Client: My target is a SAM-dependent methyltransferase from Mesorhizobium. The site mixes greasy side chains with charged ones and exposed backbone. How should a small helical binder cover that surface without paying too much to strip water from its polar groups?

The target sequence: MMTSDIGPETGPVLELGPGTGPFTRALLSRGVREEDLTLIESDPDFAALLMRRFPAARIFEMDAVGLRHLSLFPRPVAGAAISGLPFRLISPNKTPAILEGVFANLRPGGALYQFTLGRRCPFDQSLLDRLDLEVARVGHTFRNFPPATVYRVARIKTLGTYDWRFA

The starting minibinder, 86 residues long: MSEQERKNVEFLLETLKDLKEALEKAKKNGYNKLDLYRVVTLYSQIIFFAALAGLEDVLEEIYEDPEYRKILDEAREIYREVIGDD

In silico complex, binder last:
């Protein structure tokens, strides 16, 4: 449900802010191959732990803002990206660059799945409009914890794959 | 309990231990930005991992333990102060 689109057929997956790897673990349980994972983690202690836990994954110790300057795949073929980044804790002026870098590494039909507790989307509508992105949300509730919300961010679809705004 | 479910419960509990350690470090270091990032990340990931792995009831049972409740309540307060309440 939250990431029901992600499985063995997704191909390469980009993960931002994996921490100690719980989302990474969940991806593997869904059949994503470890060698198809690319993990971006700025915390050196988390990055070192991830390298031990997931030795077949490609792990970069870096700020996600740098993604826009890198080609992570021989071609732009990541089928999905997932992110645990706390955008409100990181500098908000980095958010456009991170989104640009993510989508530069996604195949055309790929999506970013942003995991954020609570009900408030971390992305301003003006930013989404500027980048030609749309968002849908899926929530999961608990008795004693904040709602677990996934924001699926994708390129705006117009008349199939045609973008009428530039024709 | 399936073997995969057992491994997922072990991973959840290991992440809770990581959160406890991160909270202790944050207190000792005066809640600097790096320590806050680690607490917020681990708290969020515990909640989402439980949802993704189908361990919601397990996490709610863990919350009934006073030791874990203290850890999770403290992390939730930090999350609210840092990220904002919703």

Consultant: We can weigh that one substitution at a time, comparing each design with the baseline, the best so far. Every structure and outcome here is a computed prediction, with no laboratory measurement behind it.

Client: Suppose E14Q goes into the binder's first helix. What happens to binding?

Consultant: Little change is predicted. E14 forms a salt bridge with the target's R53, whereas neutral glutamine hardly reaches it. The bridge seems dispensable, and the baseline stays.

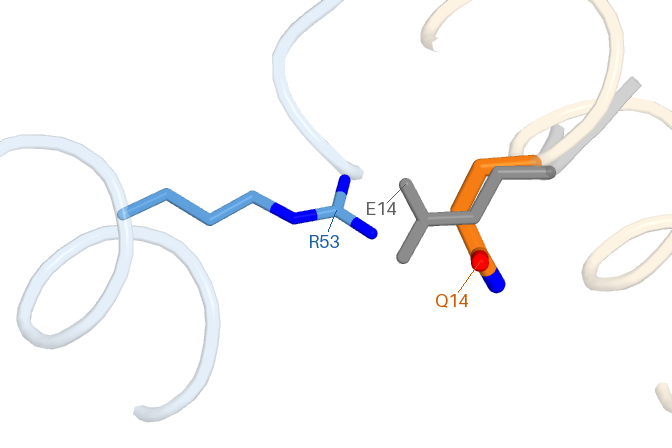
E14Q beside target R53, with the old side chain gray, the new one orange and target residues blue. The close-ups each come from a single predicted structure, whose polar contacts are dashed; the text counts only contacts that most of the models share.

Client: Is Q4E, in the same helix, bad news for binding?

Consultant: Neither good nor bad, by prediction. Q4 hydrogen-bonds to the target's S29, and glutamate only grazes it, so that bond appears to count for little. We keep Q4.

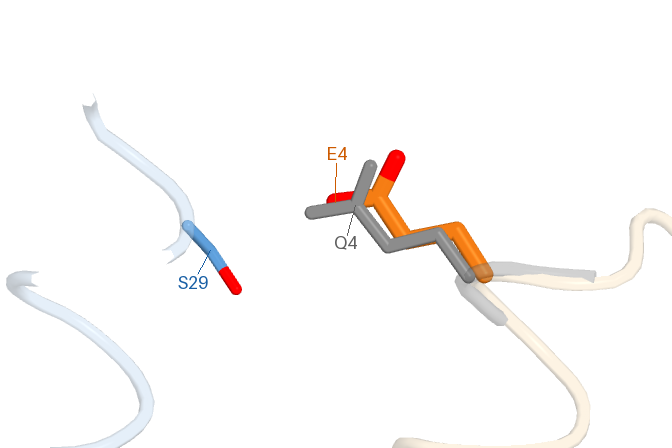
Q4E with target S29.

Client: Is the E14L design predicted to be the better binder?

Consultant: Yes, predicted better, and it becomes the baseline. Leucine trades the salt bridge for packing against the target's R53. Since glutamine gives no gain, removing the charge seems insufficient; the benefit may come from a nonpolar group lying along arginine's hydrocarbon stem. Elsewhere, binder N8 gains a hydrogen bond to target S29, while binder Y37 and T41 lose touch with target F46.

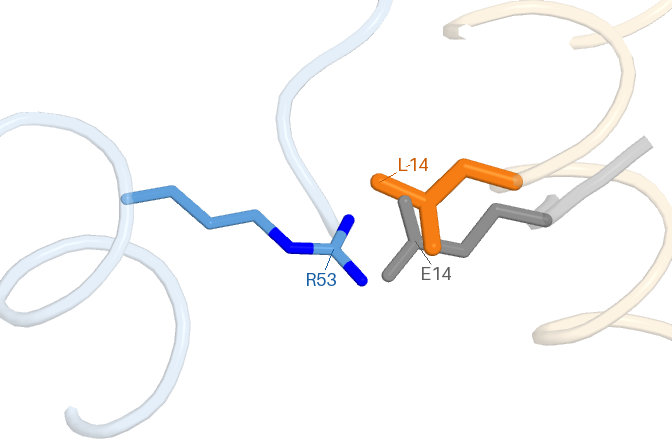
E14L with target R53.

Client: With Q45L in the second helix, is the design predicted to bind more weakly or more strongly than this baseline?

Consultant: More strongly, by prediction, so Q45L joins E14L in the baseline. Q45 hydrogen-bonds to the backbone of target P18 and rests against P22 and F23. Leucine gives up the bond but keeps both ring contacts. Plausibly, a hydrocarbon suits those nonpolar neighbors better than an amide that is costly to pull out of water.

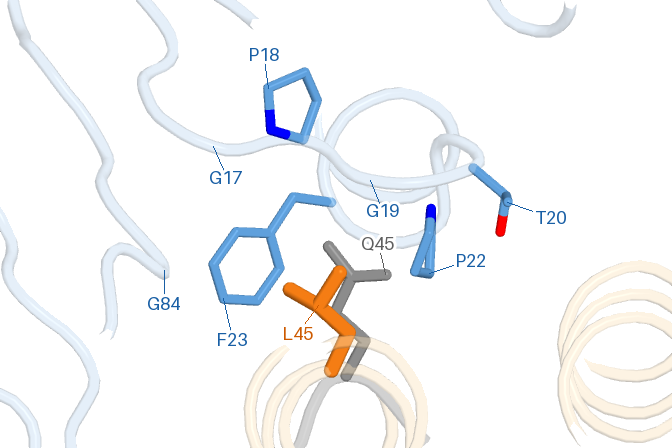
Q45L with target residues including P18, P22 and F23.

Client: Does F48Y, further along that helix, strengthen or weaken the complex?

Consultant: Neither, in the prediction. F48 lies against the target's F23, G84, F115, T116, L117 and A148. Tyrosine keeps all but A148 and adds hydrogen bonds to the backbone of F115 and L117. These may only repay the cost of burying its hydroxyl. The baseline stands.

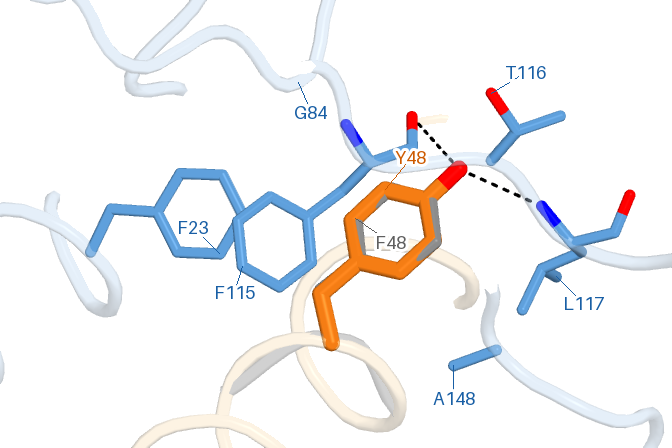
F48Y with target residues including F23, F115 and L117.

Client: I'm thinking about Q4H. Worth it?

Consultant: Not for binding; no change is expected. In the current baseline, Q4 hydrogen-bonds to target R25 and touches S29. Histidine retains only the S29 contact, and binder N8 also loses its bond to R25. These polar links again look expendable, and we leave the baseline alone.

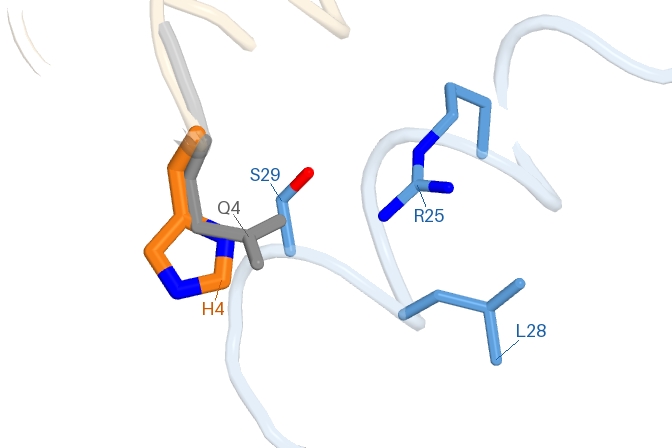
Q4H with target R25, L28 and S29.

Client: Suppose we put A51Y into the second helix. What follows?

Consultant: Predicted binding stays about level. Alanine touches target H140, and tyrosine extends to G139, A148 and V150 as well. However, binder E56 loses its hydrogen bond to H140, perhaps offsetting the extra coverage. A51 stays.

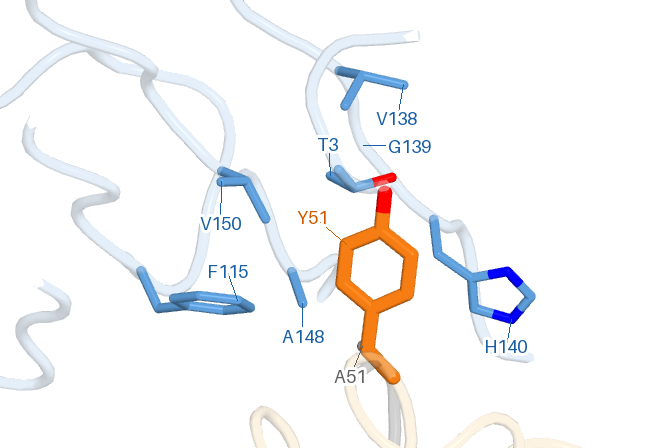
A51Y with target residues including G139, H140, A148 and V150.

Client: Is Q4W bad news for binding?

Consultant: Yes, it is predicted to bind worse, so we keep glutamine. Tryptophan replaces the hydrogen bond to target R25 with packing against R25, L28 and S29. Histidine loses that bond without penalty, so the likelier trouble is a bulky, greasy ring near the binder's tip, though the contacts do not settle it.

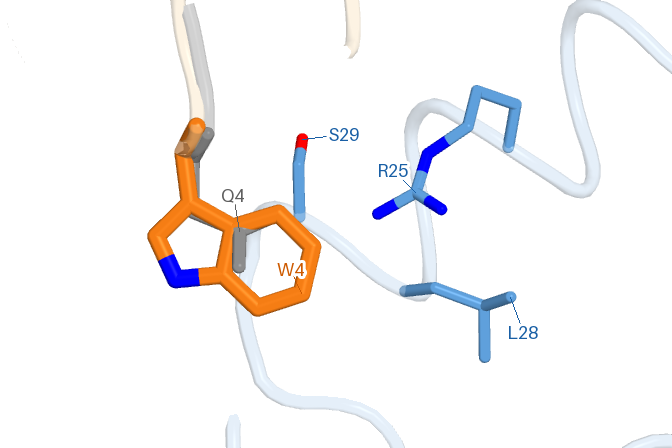
Q4W with target R25, L28 and S29.

Client: Is L52F, in the second helix, predicted to make the better binder?

Consultant: No, predicted comparable, and it is not carried forward. Leucine sits against the target's T3, F23, A26 and F115. Phenylalanine adds L27 and R30, with its backbone hydrogen-bonding to R30. Meanwhile binder L45 loses target F23 and binder F49 loses R25, so the larger ring may simply redistribute the packing.

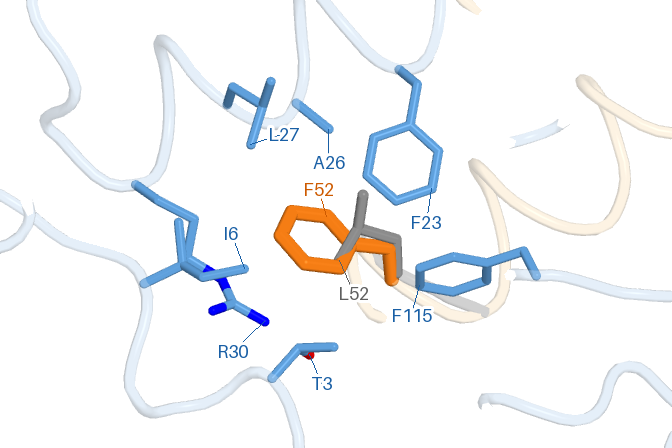
L52F with target residues including F23, A26, L27, R30 and F115.

Client: Would D85L, in the binder's tail, make predicted binding weaker or stronger?

Consultant: Probably neither. Aspartate has no consistent partner on the target, while leucine reaches P146. A nonpolar contact from a loose end may be too easily broken to matter. The baseline holds.

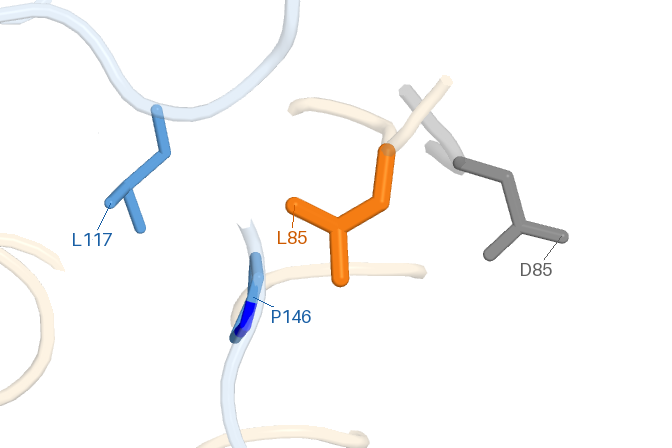
D85L with target L117 and P146.

Client: Does R38K, in the second helix, strengthen or weaken the complex?

Consultant: It is expected to do neither. Lysine preserves arginine's salt bridges to target D43 and D45 and its contact with F46, losing only some packing against D45. Either positive side chain seems to suit this acidic patch. R38 remains.

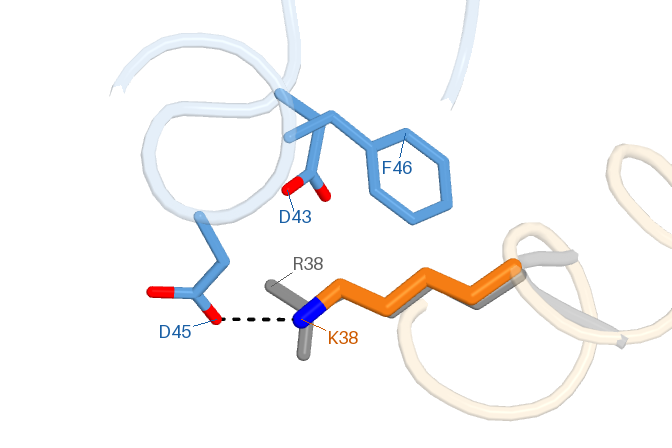
R38K with target D43, D45 and F46.

Client: What about F49I, in the same helix? Worth it?

Consultant: Not for binding, where no shift is predicted. F49 covers target P22, R25 and A26, while the smaller isoleucine meets only P22. Binder F11 picks up A26 and S29, which may compensate. We keep F49.

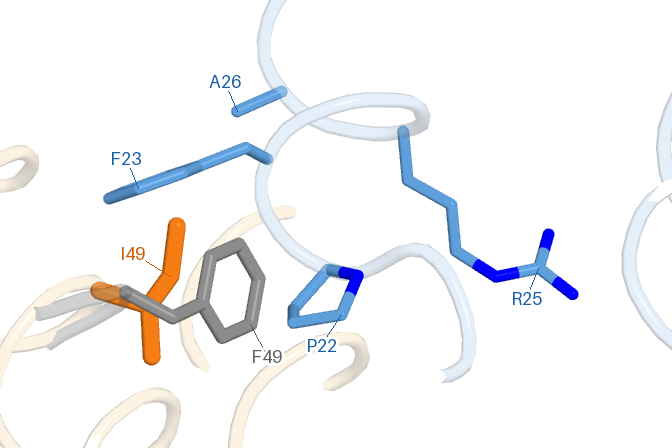
F49I with target P22, F23, R25 and A26.

Client: Suppose the fourth helix takes I83V. What happens?

Consultant: Very little, by prediction. Valine is a carbon shorter but still contacts the target's R88 and L89, so the extra methyl group seems unnecessary. The baseline is unchanged.

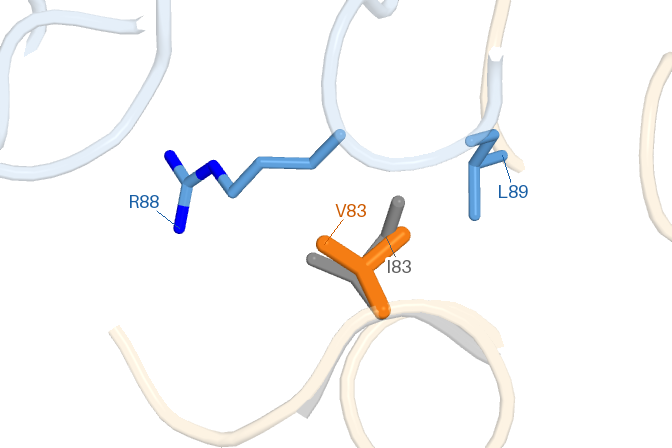
I83V with target R88 and L89.

Client: Is F48G bad news for binding?

Consultant: No, it is predicted to be good news, and it enters the baseline. The ring's broad contact from target F23 to A148 disappears, leaving glycine just brushing F23 and F115. Binder F49 gains target F23 and binder F11 gains R53, while binder T41 loses F46. Perhaps either aromatic ring at position 48 crowds the site, and removing it lets neighbors settle. That is only an inference: glycine usually destabilizes helices, and the contacts do not fully explain the gain.

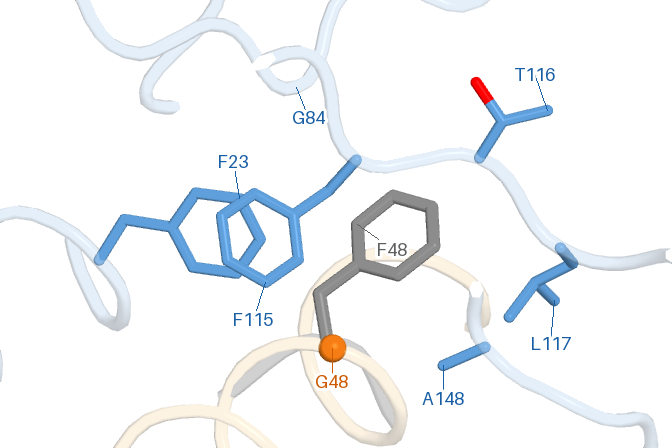
F48G with target residues including F23, F115, L117 and A148.

Client: Is E56D, in the third helix, predicted to give the better binder?

Consultant: No, predicted comparable, so E56 stays. Glutamate hydrogen-bonds to target H140 and rests on H140 and F142. The shorter aspartate keeps only F142, suggesting that the bond contributes little.

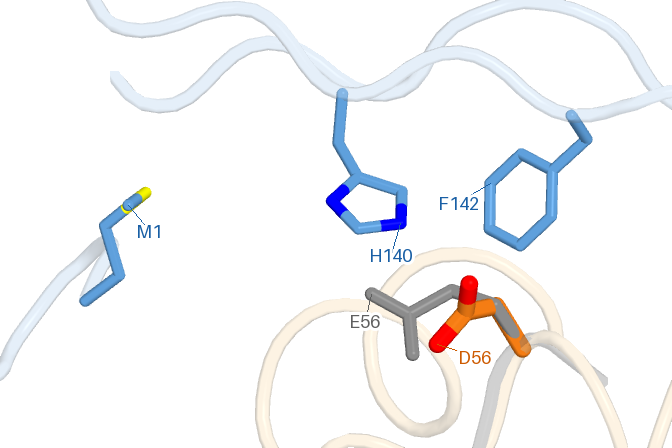
E56D with target M1, H140 and F142.

Client: Which design comes out best overall?

Consultant: The one combining E14L, Q45L and F48G. It is predicted to bind far better than the start, and its interface is modelled with confidence.

Its sequence: MSEQERKNVEFLLLTLKDLKEALEKAKKNGYNKLDLYRVVTLYSLIIGFAALAGLEDVLEEIYEDPEYRKILDEAREIYREVIGDD

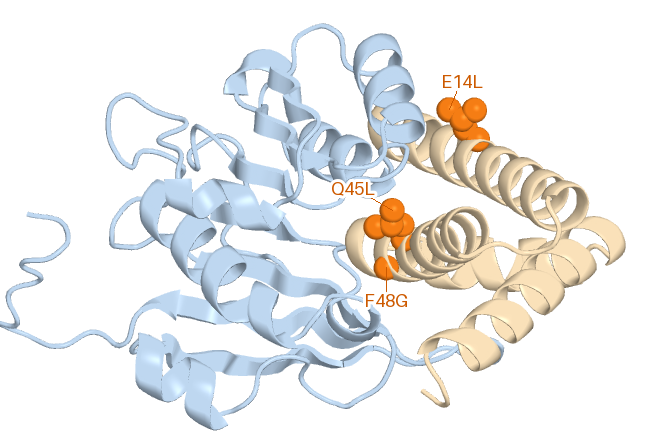
The final complex, with the target pale blue, the binder pale orange and side chains that differ from the start as orange spheres.

Client: So what does this target want from a binder?

Consultant: The predictions favor a largely nonpolar second helix: L45 and F49 against target P22 and F23, L52 against F23 and F115, and I47 against L117, F142 and F145. They prefer glycine to an aromatic ring at binder position 48, and leucine to glutamate or glutamine at 14, beside target R53. Either arginine or lysine at 38 serves the target's D43 and D45.

Binder F11 also covers target P22 and R25, while L59, Y63 and L72 gather around target F145, and E60 and R76 hydrogen-bond to the backbone of that loop. These positions, like I47, are not varied here, so their importance is inferred from the model alone.

The predictions argue against tryptophan at binder position 4 and a return to glutamine at 45. They give no reward for extra bulk at 51 or 52, or for leucine at 85, so a wider contact area alone is a poor reason to choose a substitution.